# Reading the interface between a minibinder and NusB

The target is the transcription antitermination protein NusB from Rhodospirillaceae.

Target sequence: MTDKKQKTPGPTPRQLARIAAAQALFQQDFNKVTTARLILDFRQSYLEPNTDEILFAQLVDAAAERMPELDAIISANLSEGWTIERIDPVLRAILRVGITELMAMLDVPARVVITEYVDVAHAFFGGKEPGMVNGLLDKVARTIRDAEFS

Starting binder sequence: HLSAAEKQEIEDAKTLTKFMNIAFMGLIALIATKNAGGDVEKKYKEIMKEANDFAAKQESPVVLEKIAIFKPYLKKFYESIMAE

In silico complex, binder last:
């Protein structure tokens, strides 16, 4: 008999926020809604009850403010022959939020940020995409957070 | 005071946000079904039925165009999961 311990705890409030931020940016690609409207709709109807709403709003706002910069960073770090338009739109959203957290949330260690977004990628992909998130975010982190890497 | 066109844009955005939430939860459910050893094809058909039922209730050309653009993505996502 497999011993089932207590239920595995669900995602932390902060991880729920990261998943929701990726969802919001994914939806914004398809639905050209203002960032303010997007955040409002999510807070009213689409966030899980235990979501860290402050972190969610911070991530979405910061990503939207820097979208061209985020996309340039992603493009510069994709493998040869890949463009940002060719990658999966959910993968693109995860990368956008991950880079945003690396740039804006300096109180979270880079390796923790990378791990958290690899975990977000596992919620949506069973293939190579979590590895792509790991590799790209690691390259970016070594550039913008070089002091944390030896 | 909002014009009729501005009111329609706000309603279209709300409708698309609702559709995209359904679709996004569908993507998560497909992966969860695969990881649990469940019937991924059945889940995919349920998600597509929900998307089609939602689309059938809509009259806005802007909303219908966006839903139509998104449905091939859902199919490709499902096919990718099945190829793994």
């Amino acid at each position: 008999m497999t011993d089932k311990k207590q239920k595995t705890p669900g995602p932390t409030p902060r991880q729920l926020a990261r998943i929701a931020a990726a969802q919001a940016l994914f939806q914004q690609d398809f639905n050209k809604v203002t960032t303010a409207r997007l955040i409002l709709d999510f807070r009213q109807s689409y966030l899980e009850p235990n979501t860290d709403e402050i972190l969610f709003a911070q991530l979405v706002d910061a990503a939207a403010e820097r979208m061209p910069e985020l996309d340039a960073i992603i493009s510069a770090n994709l493998s040869e022959g890949w463009t940002i338009e060719r990658i999966d739109p959910v993968l693109r959203a995860i990368l956008r939020v991950g880079i945003t957290e690396l740039m804006a949330m300096l109180d979270v260690p880079a390796r923790v940020v990378i791990t958290e977004y690899v975990d977000v990628a596992h919620a949506f992909f069973g293939g190579k995409e979590p590895g792509m998130v790991n590799g790209l975010l690691d390259k970016v982190a070594r550039t913008i957070r070089d002091a944390e890497f030896s | 005071h909002l014009s009729a066109a501005e009111k329609q844009e706000i309603e279209d955005a709300k409708t698309l946000t609702k559709f995209m939430n359904i679709a996004f939860m569908g993507l998560i459910a497909l992966i969860a079904t695969k990881n649990a050893g469940g019937d991924v094809e059945k889940k995919y058909k349920e998600i597509m039925k929900e998307a089609n039922d939602f689309a059938a209730k809509q009259e806005s050309p802007v909303v219908l165009e966006k839903i139509a653009i998104f449905k091939p993505y859902l199919k490709k996502f499902y096919e990718s999961i099945m190829a793994e």

Structures and outcomes alike are computed: a prediction, not an assay, settles each comparison.

## Helix 1 and the target's aromatic surface

Met20→Gln, applied to the starting binder, yields a far looser binder in the prediction. Met20, on the binder's helix 1, lies against target Phe26, Gln27 and Phe30, whereas the glutamine candidate cannot be placed reliably. Glutamine has a similar length, so the likely trouble is its polar amide, which is costly to bury beside aromatic rings. The starting design remains the template, meaning the best design so far, on which each edit is made.

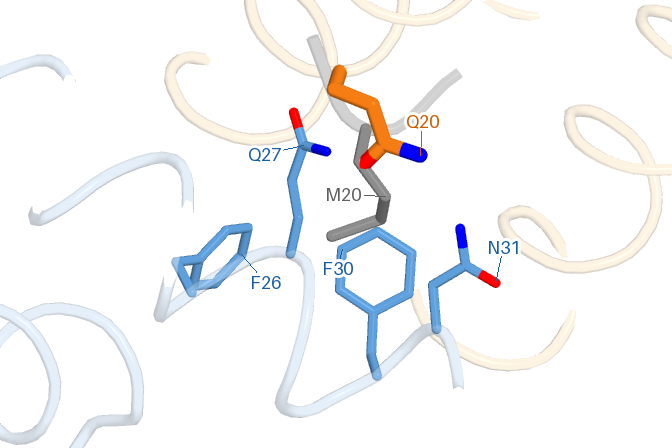
Met20→Gln near target Phe26, Gln27 and Phe30, with the old side chain gray, the new one orange and target residues blue. Each close-up shows one of several predicted models, with close polar atoms joined by dashes; the text follows the consensus of the predictions, so the two can differ.

Taken on its own, Phe24→Val appears to disfavor binding in the model. One helical turn along, the binder's Phe24 touches target Gln23, Phe26 and Phe124. With valine the docking becomes uncertain, probably because so short a side chain cannot span those residues.

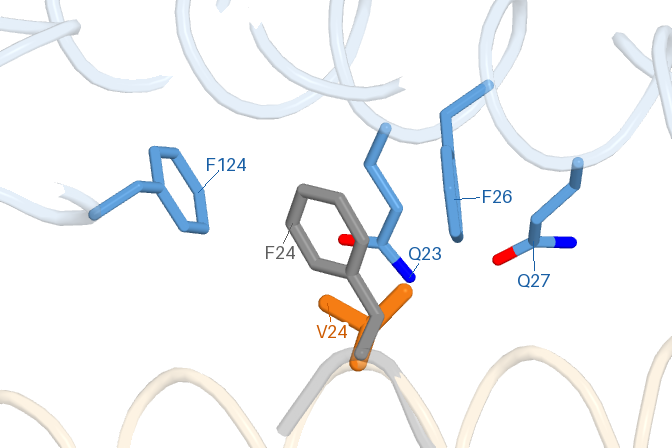
Phe24→Val, laid onto the template's pose, with target Gln23, Phe26 and Phe124.

In the modelled complex, the Ile28→Leu candidate binds about as favorably as the template. Either isomer rests on target Phe124, suggesting that branching matters little at this helix 1 position. Elsewhere, binder Glu84 loses its hydrogen bond to the backbone of target Gly127 and moves away from target Glu129. The template keeps isoleucine.

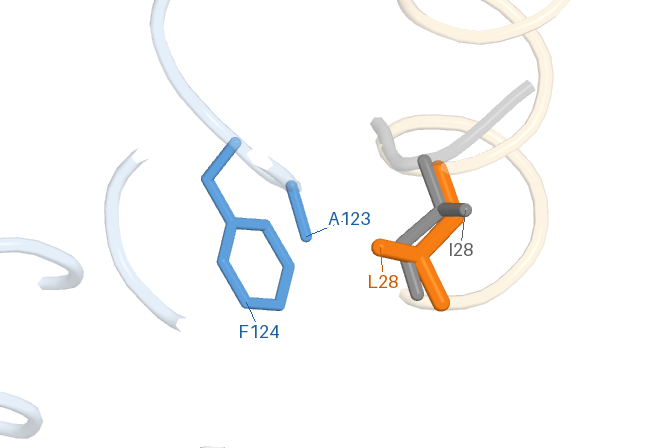
Ile28→Leu beside target Ala123 and Phe124.

For Asn21→Trp, the computed result is weaker binding. The binder's Asn21 hydrogen-bonds to target Gln23 and leans on target Tyr46. Tryptophan touches both but makes no such bond, so added bulk seems a poor substitute for a well-placed polar group.

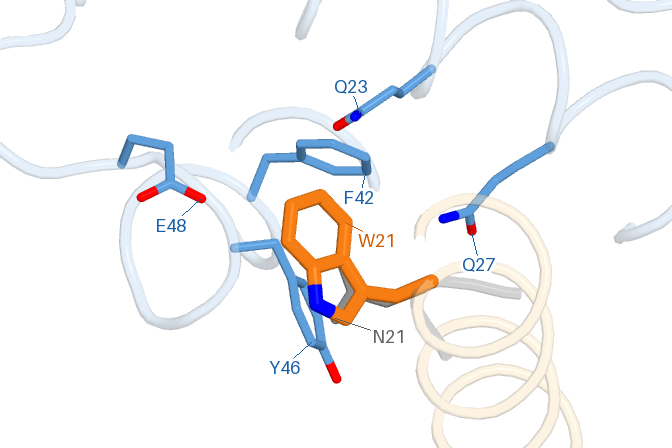
Asn21→Trp among target Gln23, Gln27, Phe42 and Tyr46.

## The binder's tail and the flanking contacts

Glu84→Gln, when placed in the template, seems inconsequential for predicted binding. The binder's last residue touches target Gly126, bonds to the backbone of Gly127 and sits near the like-charged Glu129. Glutamine keeps only the Gly126 contact. Relief of repulsion may offset the lost bond, or this loop may simply contribute little. The edit is not kept.

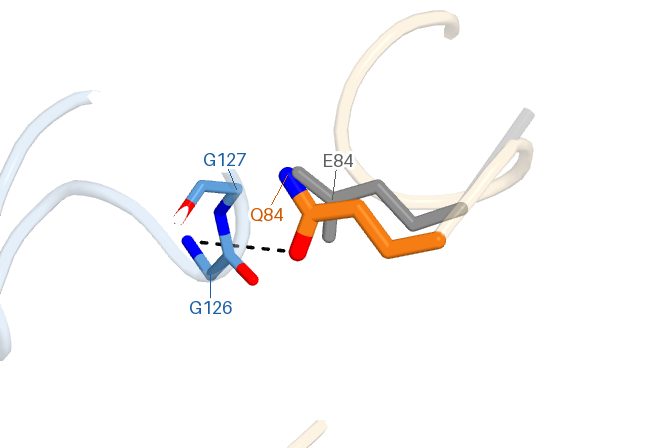
Glu84→Gln next to target Gly126 and Gly127.

Leu27→Val, applied to helix 1, is predicted to yield a much looser binder. The binder's Leu27 only grazes target Val90, yet the valine candidate has no dependable placement. That contact does not explain so large a loss, though valine's lower helix propensity could play a part.

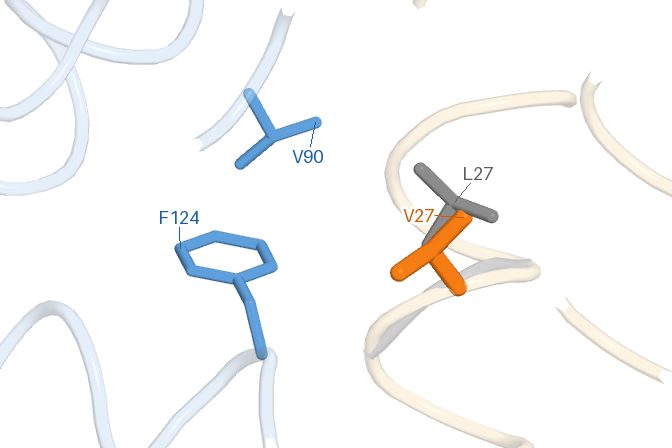
Leu27→Val, overlaid on the template's pose, with target Val90 and Phe124.

By itself, Leu16→Ala appears to disfavor modelled binding. The binder's Leu16, earlier on helix 1, lies against Asn31 in a target loop. With alanine the complex is poorly defined, perhaps because a methyl group covers too little of that loop.

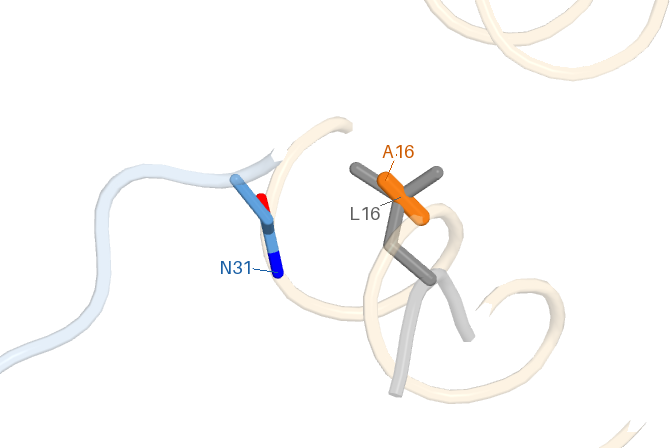
Leu16→Ala beside target Asn31.

## Helices 1 and 3 around target Phe30 and Gln23

In the predicted complex, the Phe70→Trp candidate binds far less favorably than the template. From the binder's helix 3, Phe70 meets target Phe26 and Phe30. Tryptophan is also aromatic, but no convincing arrangement emerges with it, which suggests that this cluster has little room for a larger ring system.

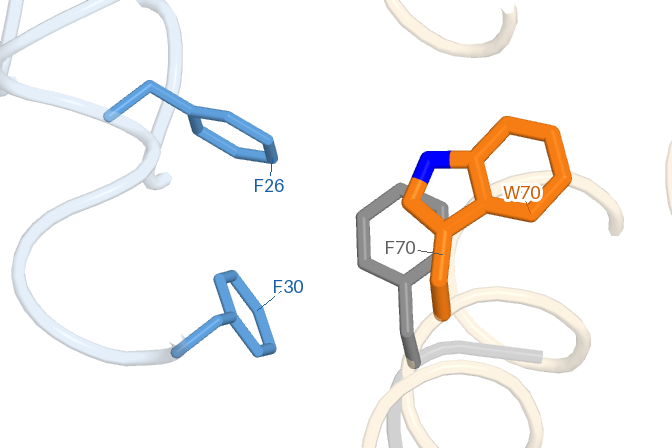
Phe70→Trp with target Phe26 and Phe30.

The calculation for Asn21→Ile gives much weaker binding. Isoleucine cannot reproduce asparagine's hydrogen bond to target Gln23, and the candidate finds no settled position. Together with the tryptophan result, this points to a specific polar role for binder position 21.

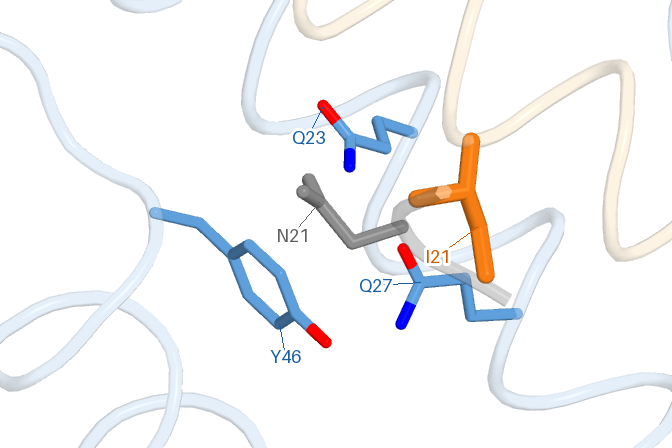
Asn21→Ile near target Gln23, Gln27 and Tyr46.

It seems that Lys66→Trp, placed in the template's helix 3, is unfavorable to predicted binding. Lysine hardly reaches target Phe30, while tryptophan packs against it. Binder Tyr73 also gains contact with target Val90, and binder Phe77 with target Phe124, but binder Phe70 loses target Phe30. The new ring may displace a more valuable contact than those it adds.

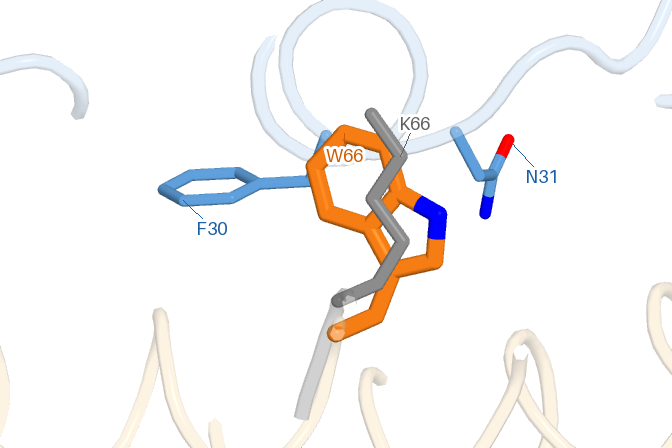
Lys66→Trp beside target Phe30 and Asn31.

## Target loops and polar groups

Ile31→Gln, applied to this binder, yields a far tighter predicted complex. Isoleucine, well along helix 1, sits against target Ala123, Phe124 and Phe125. Glutamine preserves that packing and adds hydrogen bonds to the backbone of target Phe125 and Gly126. Where a helix gives way to a loop, as the target's does here, backbone groups often lack partners, and satisfying them plausibly drives the gain.

Binder Leu27 and Phe77 also settle onto target Phe124, while binder Glu84 loses its bond to target Gly127 and its proximity to Glu129. This candidate becomes the template.

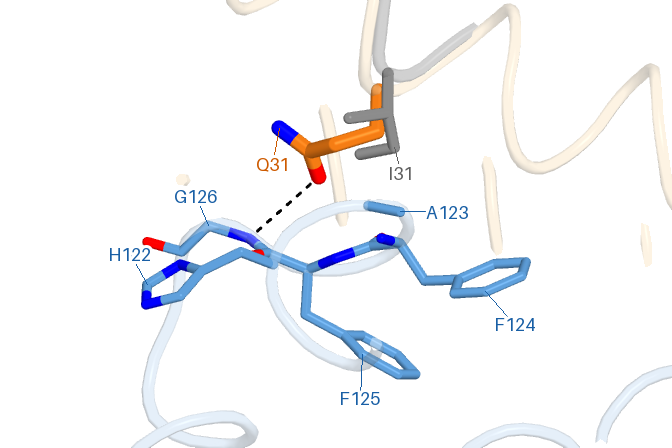
Ile31→Gln with target Ala123, Phe124, Phe125 and Gly126.

As a single edit to the new template, Asn21→Glu appears to strongly disfavor computed binding. Where asparagine engages target Gln23 and Tyr46, glutamate leaves no trustworthy complex to inspect. Polarity alone is apparently insufficient: all the replacements so far fit a need for asparagine's short, neutral amide.

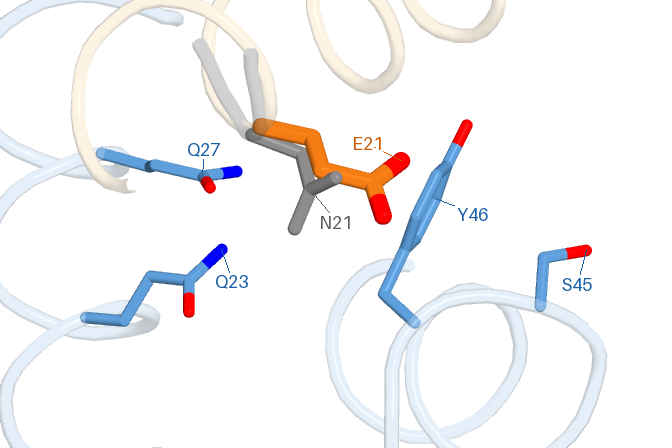
Asn21→Glu, superimposed on the template's pose, with target Gln23, Gln27 and Tyr46.

Modelled with the target, the Tyr73→His candidate binds much less favorably than the template. Tyr73, on the binder's helix 3, contacts target Phe26, Asp88 and Pro89 and hydrogen-bonds to Asp88. Histidine merely brushes Pro89, probably lacking the reach for either job. Elsewhere, binder Phe24 gains target Ala22 and binder Ala13 loses target Val33.

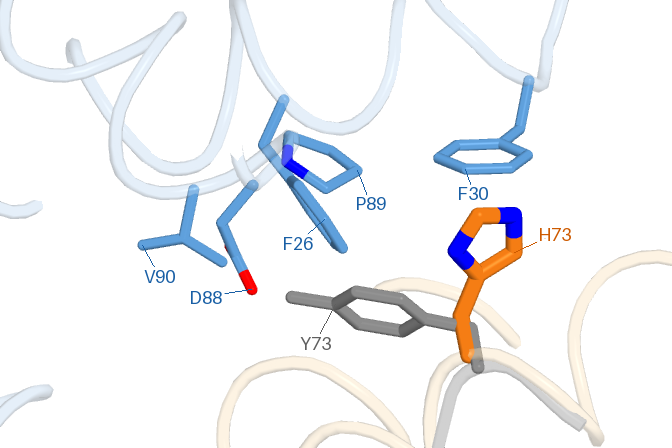
Tyr73→His among target Phe26, Asp88 and Pro89.

## Along the binding face of helix 1

For Leu16→Phe, computed binding is essentially unaltered. Phenylalanine retains leucine's contact with target Asn31 and adds target Phe30. Given the alanine result, this binder position seems to need a sizeable side chain, with little reward for exceeding leucine, which stays.

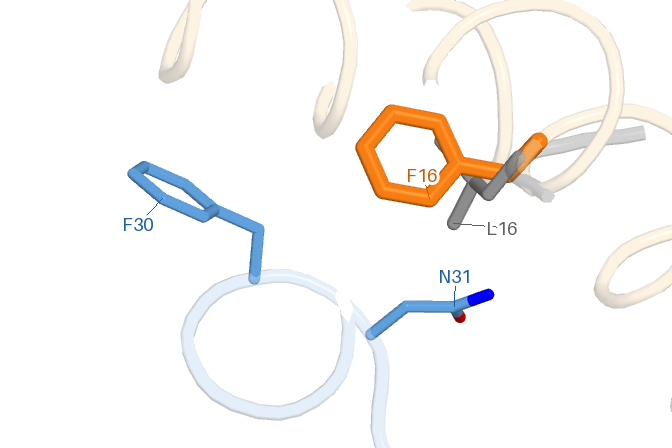
Leu16→Phe next to target Phe30 and Asn31.

Phe24→Trp, when placed in the template, seems favorable to predicted binding. Tryptophan keeps the contacts with target Gln23, Phe26 and Phe124, extends to Ala22 and Val90, and hydrogen-bonds to Gln23. Binder Gln31 gives up its bond to the backbone of target Phe125. The order of valine, phenylalanine and tryptophan suggests a roomy site that rewards filling, with the indole NH offering a polar contact too. The edit is carried forward.

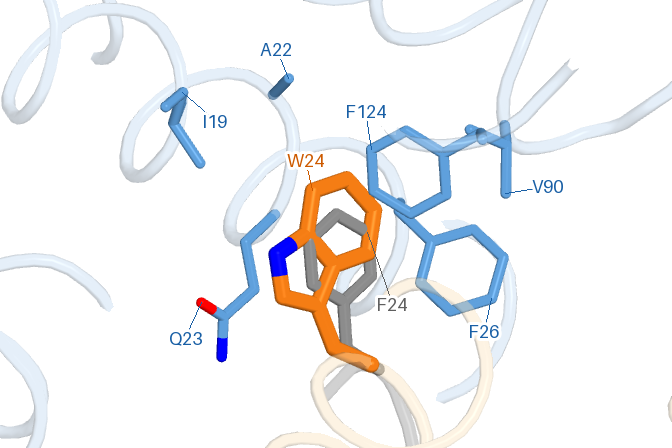
Phe24→Trp amid target Ala22, Gln23, Phe26, Val90 and Phe124.

Ala13→Gly yields a binder predicted to be about equivalent to the template. Removing the methyl group costs a contact with target Val33, but the hydrogen bond to target Asn31 survives, since it uses the binder's backbone. The side chain seems to add little, and the template is unchanged.

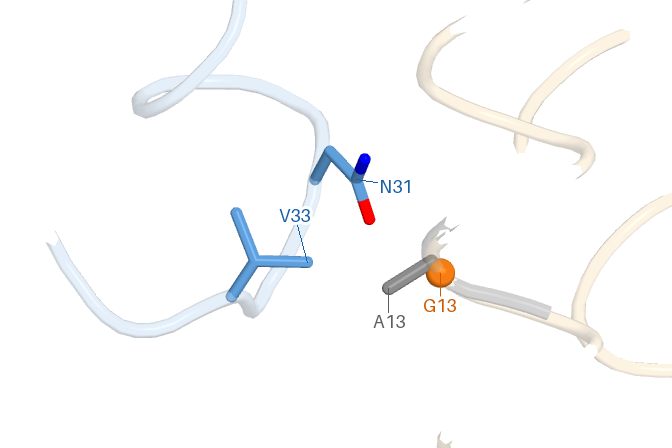
Ala13→Gly near target Asn31 and Val33.

Taken alone, Met20→Phe appears to favor binding in the model. Methionine touches target Phe26, Gln27 and Phe30, and phenylalanine only the latter two. Nearby, binder Thr17 switches its hydrogen bond from target Asn31 to Gln27 and gains packing against target Gln27 and Phe42, while binder Ala13 lets go of target Asn31 and Val33. The benefit may come from this rearrangement or from a rigid nonpolar ring beside Phe30, consistent with glutamine's poor showing here. The edit is kept.

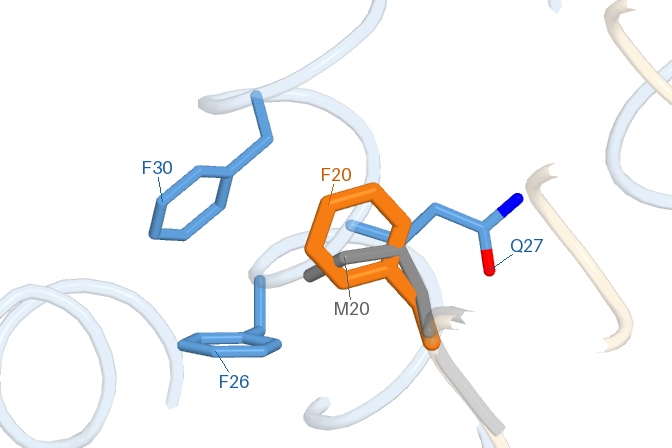
Met20→Phe with target Phe26, Gln27 and Phe30.

## The whole interface

The best design overall carries Ile31→Gln, Phe24→Trp and Met20→Phe. It is predicted to bind far better than the start, and its interface is modelled with confidence.

Final binder sequence: HLSAAEKQEIEDAKTLTKFFNIAWMGLIALQATKNAGGDVEKKYKEIMKEANDFAAKQESPVVLEKIAIFKPYLKKFYESIMAE

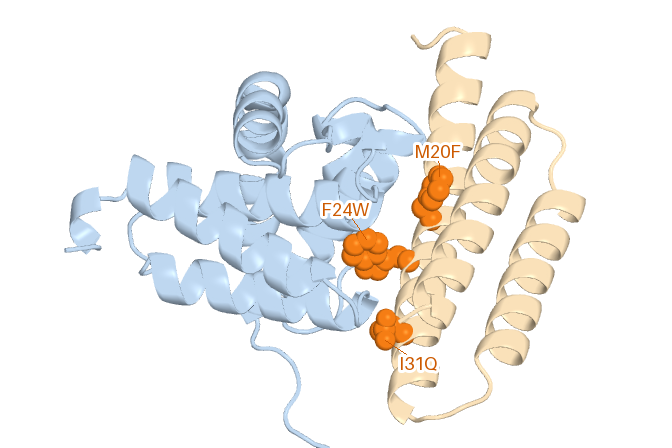
The final complex, with the target pale blue, the binder pale orange and the side chains that differ from the start as orange spheres.

The predictions favor a binder that covers the target's Phe26, Phe30 and Phe124 with well-fitted aromatic groups. On the binder, that means phenylalanine at 20, tryptophan at 24, phenylalanine at 70 and tyrosine at 73, supported by leucine at 27 and a sizeable nonpolar residue at 16. They also favor hydrogen bonds with suitable reach: binder Asn21 to target Gln23, binder Tyr73 to target Asp88, and binder Gln31 to the target backbone at Gly126. Binder positions 13, 28 and 84 tolerate the conservative edits tried.

The same predictions argue against a polar amide at binder position 20, smaller side chains at 16, 24, 27 or 73, and bulky, nonpolar or acidic replacements for Asn21. Size has to suit the site: tryptophan is favored at 24, where there appears to be space to fill, and disfavored at 66 and 70, where it likely disturbs the packing around target Phe30.